# Nanobody variants against an Ohtaekwangia lipocalin-like protein

The target is a lipocalin-like domain-containing protein from Ohtaekwangia.

Target sequence: MRALPLLGFLLLFACAEKDLTDLQAAWKIDSVYNYYNGYGLMTYGSDPEIIYHFQPDGRLRMTLDKEFRYLFYELKQDTLTYTDNKSRIVEKFTVLSISDEQLALQKKKTPLFNEKRQDRYEIRYLSKVHED

Starting nanobody, numbered sequentially rather than by an antibody scheme: QVQLQESGGGLVQPGGSLRLSCAASGSTLIVLMTGWYRQDPGKGRELVALIFDNGNTFYAGSVKGRFTISRDNAKNTVYLEMSSLKPEDTAVYYCNAEYVLRTKLTEDFWGQGTQVTVSS

Modelled complex:
Amino acid sequence: MRALPLLGFLLLFACAEKDLTDLQAAWKIDSVYNYYNGYGLMTYGSDPEIIYHFQPDGRLRMTLDKEFRYLFYELKQDTLTYTDNKSRIVEKFTVLSISDEQLALQKKKTPLFNEKRQDRYEIRYLSKVHED
Amino acid sequence: QVQLQESGGGLVQPGGSLRLSCAASGSTLIVLMTGWYRQDPGKGRELVALIFDNGNTFYAGSVKGRFTISRDNAKNTVYLEMSSLKPEDTAVYYCNAEYVLRTKLTEDFWGQGTQVTVSS
Repeated sequence: MRALPLLGFLLLFACAEKDLTDLQAAWKIDSVYNYYNGYGLMTYGSDPEIIYHFQPDGRLRMTLDKEFRYLFYELKQDTLTYTDNKSRIVEKFTVLSISDEQLALQKKKTPLFNEKRQDRYEIRYLSKVHED
Repeated sequence: QVQLQESGGGLVQPGGSLRLSCAASGSTLIVLMTGWYRQDPGKGRELVALIFDNGNTFYAGSVKGRFTISRDNAKNTVYLEMSSLKPEDTAVYYCNAEYVLRTKLTEDFWGQGTQVTVSS
């Protein structure tokens, strides 16, 4: 008997569908946590404000000061990747949380020195923008 | 565009002192942190000292007690005061500064480097 339990399969599919459905909205950054080898700093607000629209067709529209540009996005498990129109990776995040009202994205930063113990990252905390 | 310019390097005898400067231009943005890094000939780049926006500092063990990092916000300049210099401190010294953009995202920039040579 090799049948996957229908209920277990539906739960897996429903969870993935809910995460993608929750992501497919407009978001703004509320705060950013920056970390560098034991020092952390939270900053709040933005001016100007970037609006991130994760569209159902797989496009990411970023709006700043009434101008916009497009990237593409893909969500696989906890990994959110942005690519350009040549499929080159532009951004890559670990999704720490996603719900209908909150999104937290972690990005590792480029190393600045050769020492192996170098821990540089940011976490972006976003909230939904309701109606354009 | 933010530009960083290091200065103050030179030739000094063992036990001597130097003061390096990292002057920033082209931006009034908040600096999240500034660091001094050095690269020995034939080796990788290493961290020397950091100063964060709240004034907290960090020093590599090899320079702690001999080097002091400080910041003058009015001049957009970070200093590295080096004392009790040793031949092992010979390197090209680079500054890197990470800025908080208006969007609250960050970006970092490197200077061109300044040579410090400690020899008799």

All structures and binding effects here are computed rather than measured, and they may be mistaken.

1. Does the D53G variant retain less predicted affinity than the starting nanobody? No, it is predicted to hold far more. In the binder's CDR2 loop, Asp53 hydrogen-bonds to target Tyr39 and rests against target Leu41, while glycine only grazes Tyr39. Elsewhere, binder Phe58 meets target Phe113, and binder Thr103 gains a backbone hydrogen bond to target Ser46, although the binder's framework residues Tyr37 and Arg45 lose contacts. Removing a charged side chain from this greasy patch may let the whole nanobody settle more comfortably. This variant becomes the current lead.

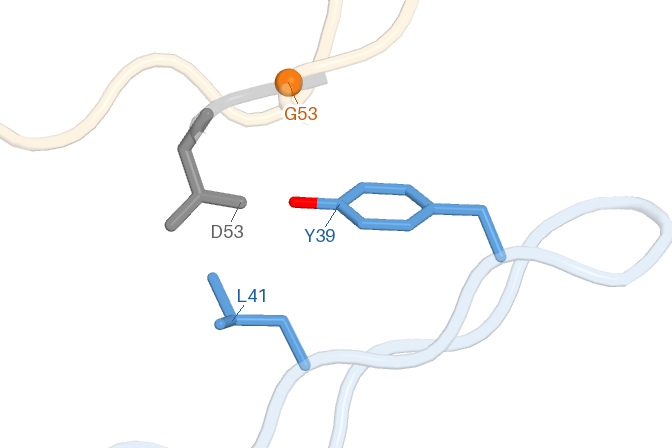
D53G beside target Tyr39 and Leu41, with the old side chain in gray, the new residue in orange and the target's residues in blue. Here and below, any dashes link polar atoms that lie close in one sampled model; some don't hold up in repeat predictions, and the text doesn't count them.

2. Does F52L give the target a stronger predicted partner than the current lead? Yes, a stronger one, as modelled. At this CDR2 position, both phenylalanine and leucine lie against target Tyr36 and Tyr39. The only new contact is elsewhere, between binder Thr103 and target Pro48. The smaller hydrophobic side chain may fit the tyrosines better, though the contacts alone do not show why. F52L is carried forward.

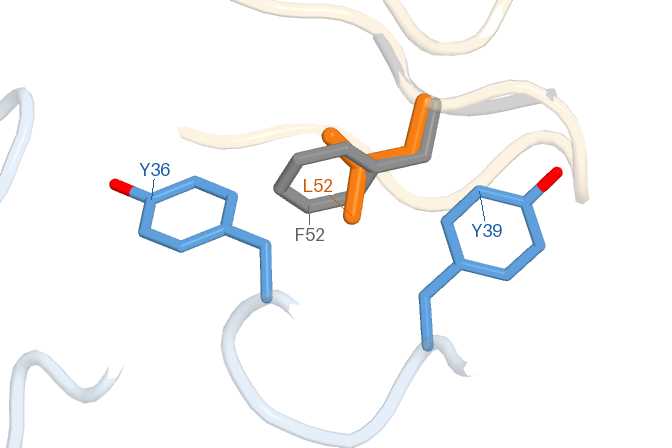
F52L with target Tyr36 and Tyr39.

3. Is the T106R variant expected to bind more tightly or more loosely than the current lead? Far more loosely, the prediction says. Thr106, in the binder's CDR3 loop, only brushes target Asn34, Lys109 and Glu122. Arginine forms salt bridges with target Asp47 and Glu122, but it also presses its positive charge against target Arg124, and the nanobody adopts a different pose. Repulsion and added bulk probably outweigh the new bridges, and Thr106 stays.

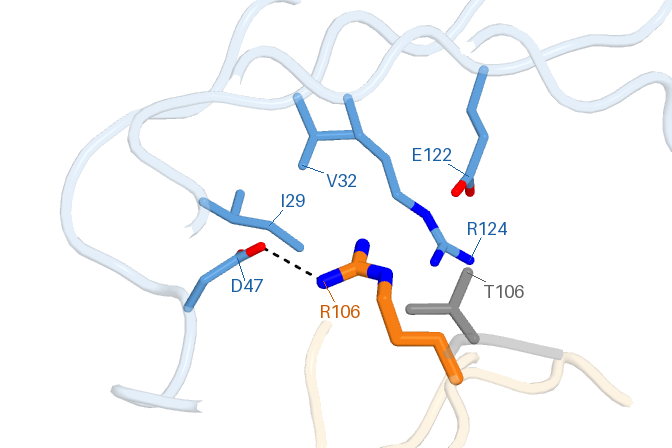
T106R with target Asp47, Glu122 and Arg124, the old binder laid onto the new pose.

4. Would E98L strengthen the binder's modelled grip? No, it is predicted to weaken it. Glu98 in the binder's CDR3 forms salt bridges with target Lys109 and Arg120. Leucine has no charge to offer them and scarcely reaches Arg120, and the backbone hydrogen bond from binder Thr103 to target Ser46 also goes. This basic patch appears to want an acidic partner, and the lead keeps its glutamate.

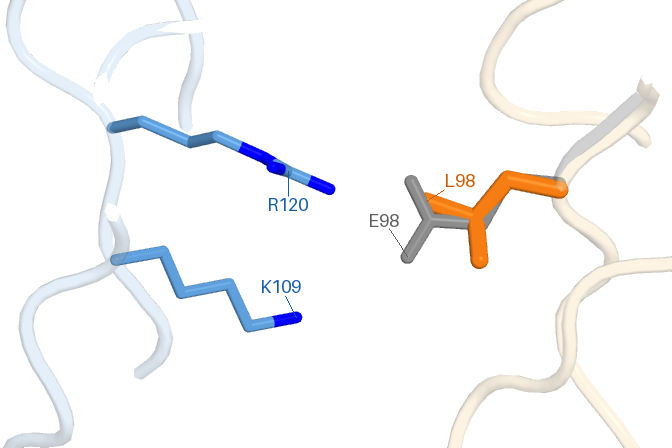
E98L with target Lys109 and Arg120.

5. Does the variant with Y59F, R102K and K104P retain less predicted affinity than the current lead? Yes, it is computed to retain far less. Binder position 59 in CDR2 skims target Phe113 with either ring. In CDR3, Lys102 still touches target Asp47 but lacks the backbone-to-backbone hydrogen bond that Arg102 makes there. Binder Pro104 reaches more of the target than lysine does, adding Ile29, Ser31 and Thr43, yet neighboring Thr103 loses its bond to target Ser46. Proline may bend the loop away from those backbone bonds, but no single change can be blamed, and none is kept.

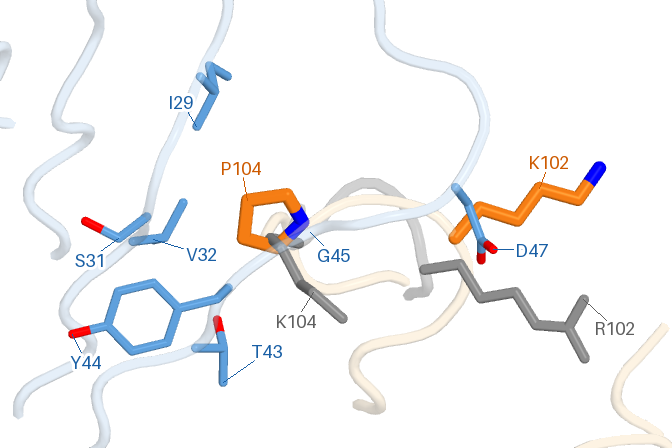
K104P and R102K with target residues including Val32, Thr43, Tyr44 and Asp47.

6. Do L32N, G53L and Y59Q make a stronger predicted partner for the target? No, the modelled partner is far weaker. In the lead, Leu32 of CDR1 sits against target Asn34 and Leu41, while Gly53 and Tyr59 of CDR2 lightly touch target Tyr39 and Phe113, respectively. The variant cannot be placed reliably, so its contacts are unknown. Lost hydrophobic contact at 32 and crowding at 53 are both plausible causes. The lead is unchanged.

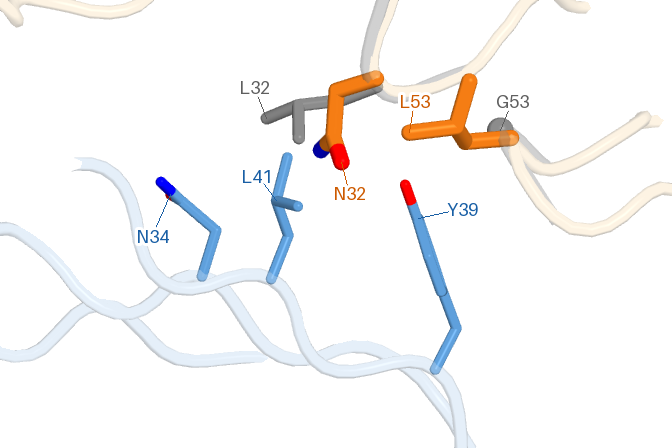
L32N and G53L with target Asn34, Tyr39 and Leu41, the variant laid onto the earlier design's pose.

7. With V31T, G53A and R102Y, is the nanobody predicted to bind more tightly or more loosely? Much more loosely, by the computation. In CDR1, Thr31 gives up valine's faint touch on target Tyr39, while Ala53 in CDR2 now leans on that ring. In CDR3, Tyr102 lies against target Pro48, and the backbone hydrogen bond to target Asp47 is gone. New contacts from binder Phe58 and Lys104 do not compensate. The lost backbone bond is a reasonable suspect, though the changes are not tested separately, and all are dropped.

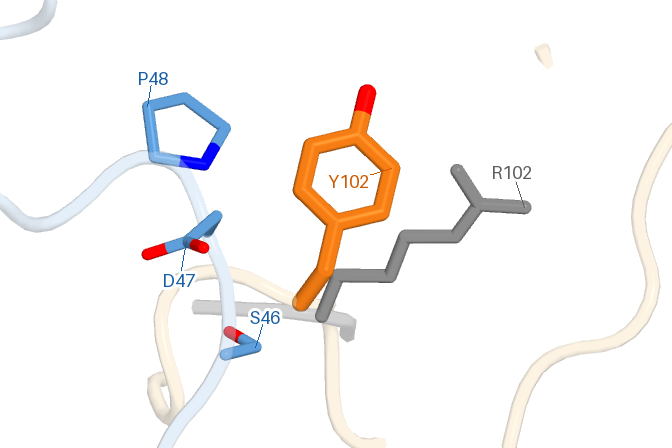
R102Y with target Ser46, Asp47 and Pro48.

8. Would T103V tighten the predicted grip? No, it greatly weakens the modelled binding. Thr103 in the binder's CDR3 makes a backbone hydrogen bond to target Ser46 and nestles against target Pro48 and Ile50. Valine is nearly the same shape, with a methyl in place of the hydroxyl, yet the variant finds no dependable pose. That hydroxyl may help hold the loop in shape, and threonine stays.

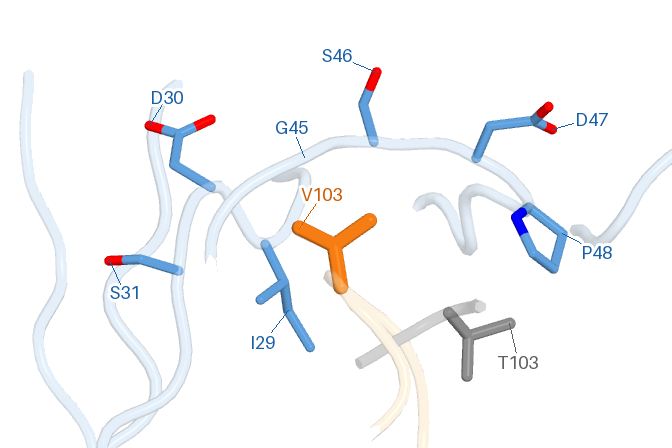
T103V with target residues including Gly45, Ser46, Asp47 and Pro48.

9. Does the V100I variant retain less computed affinity than the current lead? No, it is predicted to retain about the same. Valine and isoleucine at this CDR3 position both rest on target Thr43, although binder Leu32 loses touch with target Leu41 in the variant. There seems to be room for an extra carbon but no reward for it, and the lead keeps Val100.

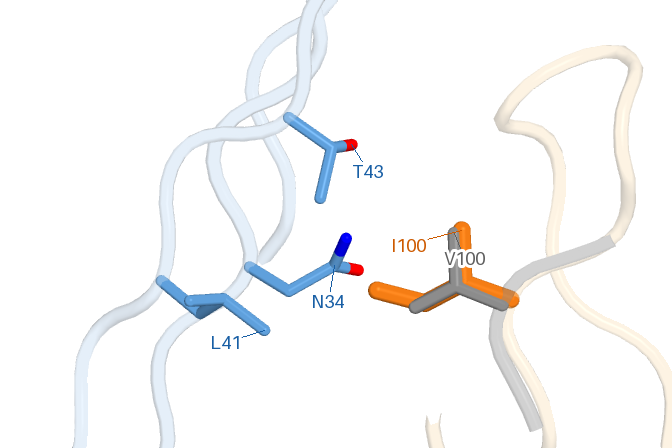
V100I with target Asn34, Leu41 and Thr43.

10. Do L50I, G53R and N54F give the target a stronger modelled partner? No, a far weaker one is predicted. All of these sit in CDR2. Binder Leu50 spans target Tyr36, Leu112 and Phe113, whereas isoleucine keeps only Phe113. Binder positions 53 and 54 both leave target Tyr39 for glancing contacts around target Leu41, and the pose shifts. The bulkier residues may push the loop off its seat, or isoleucine's different branching may fit poorly. None is carried forward.

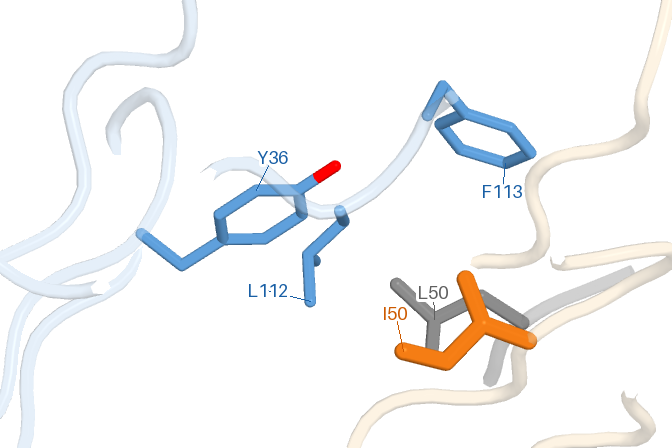
L50I with target Tyr36, Leu112 and Phe113.

11. Is the variant with M33L, F58D and K104L expected to bind more tightly or more loosely than the current lead? More tightly, according to the prediction. In CDR1, Leu33 contacts target Leu112 where methionine contacts Tyr36. In CDR2, Asp58 gives up target Asn37, keeps Phe113 and adds a salt bridge to Lys116. Nearby, binder Tyr59 gains a backbone hydrogen bond to that lysine, and binder Ala60 meets target Phe113. In CDR3, Leu104 keeps target Val32 and Tyr44 and trades Gly45 for Ile29, Ser31, Thr43 and Ser46. Both charge pairing and broader packing could contribute, and all three changes enter the lead together.

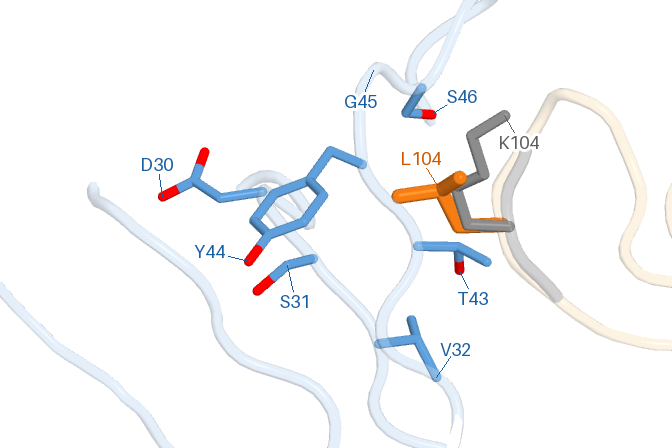
K104L with target residues including Ser31, Val32, Thr43 and Tyr44.

12. Would G53W, D58I and V100H strengthen the computed grip? No, the predicted grip is far weaker. The variant has no trustworthy pose, so only the lead's contacts offer clues. Tryptophan adds a large ring where binder Gly53 skirts target Tyr39, isoleucine removes the charge that pairs with target Lys116, and histidine replaces a compact valine on target Thr43. Any of these could do harm, and the lead stands.

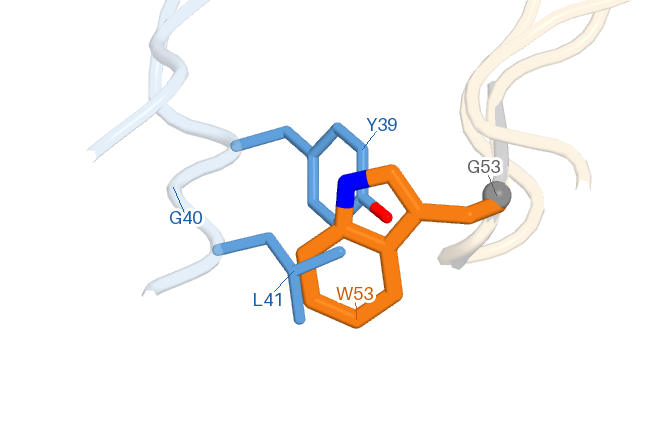
G53W with target Tyr39, Gly40 and Leu41, the variant laid onto the earlier design's pose.

13. Does the N56G variant retain less predicted affinity than the current lead? No, the computed affinity is about the same. Neither asparagine nor glycine at this CDR2 position makes lasting contact with the target, which probably explains the indifference. Binder Leu50 loses its contact with target Leu112 at no evident cost. The lead keeps Asn56.

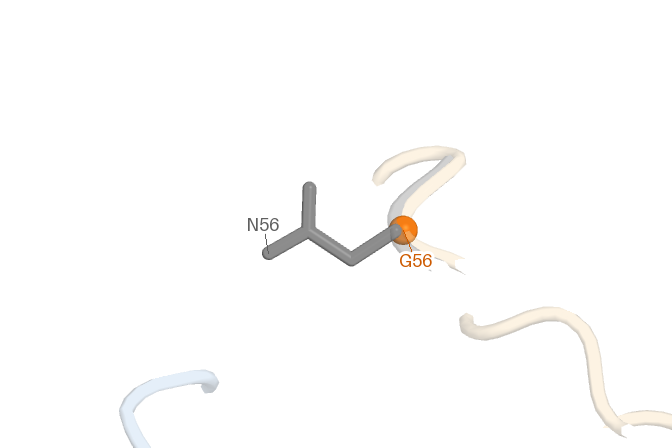
N56G, with no target residue close enough to be drawn.

14. Does L105R offer the target a stronger predicted partner? No, a weaker one, as modelled. Leu105 in the binder's CDR3 lies against target Ile50 and Arg124. Arginine keeps the Ile50 contact and adds a hydrogen bond to target Tyr52 and a salt bridge to target Glu91, but it brings a like charge close to Arg124. As with T106R, repulsion may cost more than the new polar contacts return. Leu105 stays.

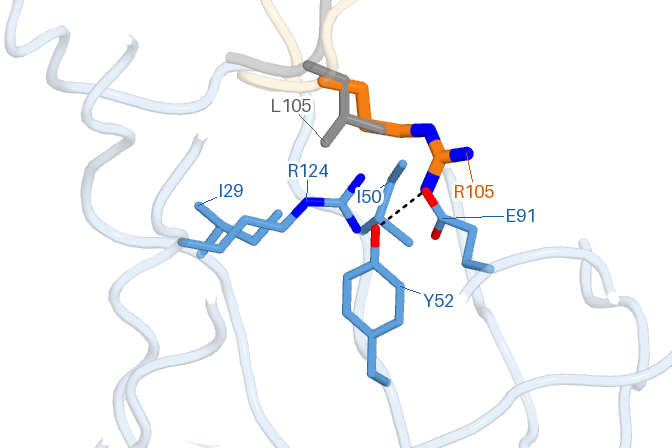
L105R with target Ile29, Ile50, Tyr52, Glu91 and Arg124.

15. With V100A, T103S and L104G, is the modelled binding tighter or looser? It is predicted to be far looser. Each change trims a CDR3 side chain. Binder Ala100 still reaches target Thr43, but Ser103 has only light contacts and loses the backbone bond to target Ser46. Binder Gly104 exchanges leucine's broad packing for a backbone hydrogen bond to target Thr43. Binder Leu105 and Thr106 also let go of target Ile50 and Lys109, respectively. The trimmed loop probably fills the surface less well and moves more freely, and these changes are set aside.

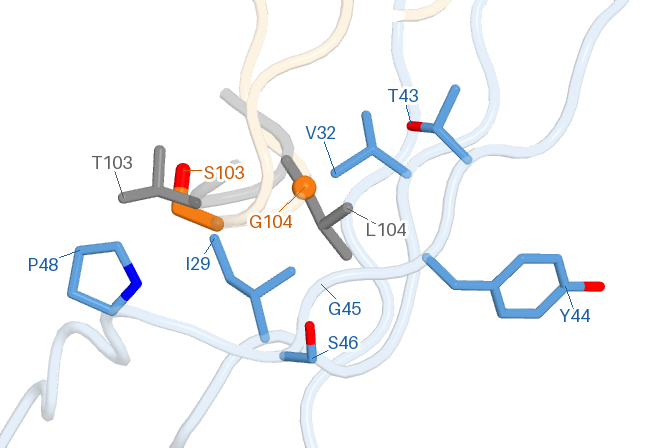
L104G and T103S with target residues including Val32, Thr43, Ser46 and Pro48.

16. Would L32W, D58Y and L104W firm up the predicted grip? No, they weaken the computed grip severely. In the lead, binder Leu32 fits against target Asn34 and Leu41, and binder Leu104 against the strands around target Val32 and Tyr44. Tryptophan may be too large for either spot, while tyrosine at 58 cannot make the salt bridge to target Lys116. No credible pose emerges to test these ideas, and the lead is retained.

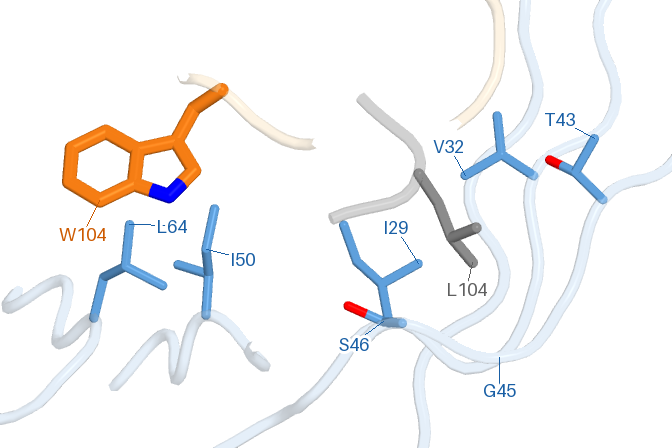
L104W with target residues including Ile29, Val32, Ile50 and Leu64, the variant laid onto the earlier design's pose.

17. Does the V100N variant retain less predicted affinity than the current lead? Yes, it is expected to retain far less. Asparagine replaces the nonpolar contact of binder Val100 on target Thr43 with hydrogen bonds to target Asn34 and Thr43. Meanwhile, binder Leu32 leaves target Leu41, binder Leu105 leaves target Arg124, and binder Thr106 switches its hydrogen bond from target Lys109 to Glu122. Since isoleucine is tolerated here, the position seems to favor hydrophobic packing, and the new bonds may not repay the cost of stripping water from an amide. Val100 stays.

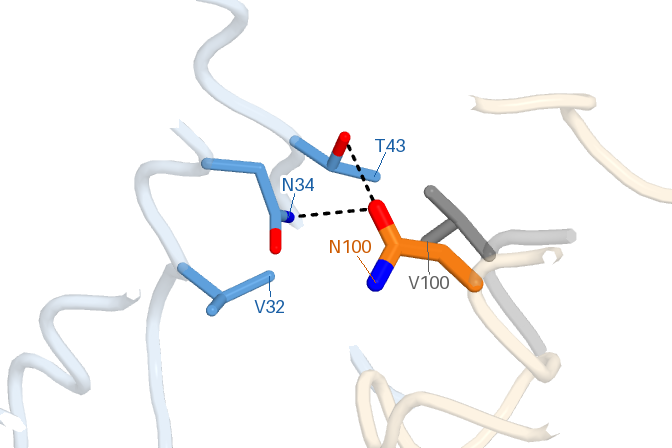
V100N with target Val32, Asn34 and Thr43.

The best design overall is variant 11, which carries M33L, F52L, D53G, F58D and K104L. It is predicted to bind far better than the starting nanobody, and its interface is modelled with confidence.

Final sequence: QVQLQESGGGLVQPGGSLRLSCAASGSTLIVLLTGWYRQDPGKGRELVALILGNGNTDYAGSVKGRFTISRDNAKNTVYLEMSSLKPEDTAVYYCNAEYVLRTLLTEDFWGQGTQVTVSS

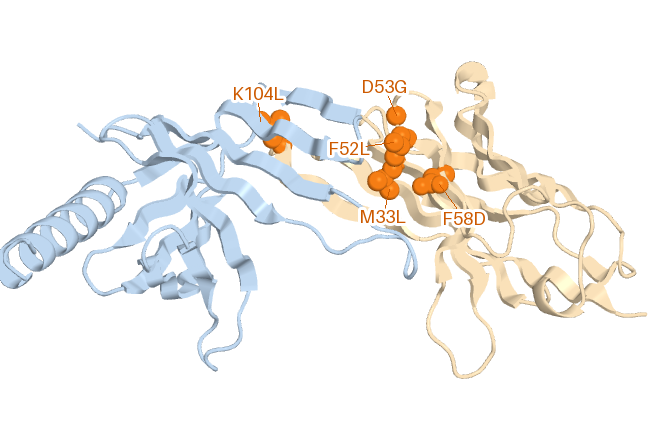
The whole final complex, with the target in pale blue, the binder in pale orange and the side chains that differ from the start as orange spheres.

The predictions favor a binder that covers the target's Tyr36, Tyr39, Leu41, Leu112 and Phe113 with medium-sized hydrophobic side chains, here leucines at 32, 33, 50 and 52. Glycine is favored at binder position 53, although every alternative other than aspartate comes bundled with other changes. Acidic residues suit the target's basic spots: binder Glu98 pairs with Lys109 and Arg120, and binder Asp58, whose benefit is not isolated, pairs with Lys116.

In CDR3, the predictions favor valine or isoleucine at 100, Arg102 and Thr103 with their backbone bonds to target Asp47 and Ser46, leucines at 104 and 105, and a compact threonine at 106. They argue against positive charge beside target Arg124, a polar amide at binder position 100 and removal of the hydroxyl at 103. Less directly, they also argue against large side chains at binder positions 32 and 53, and against either stripping or greatly enlarging the one at 104.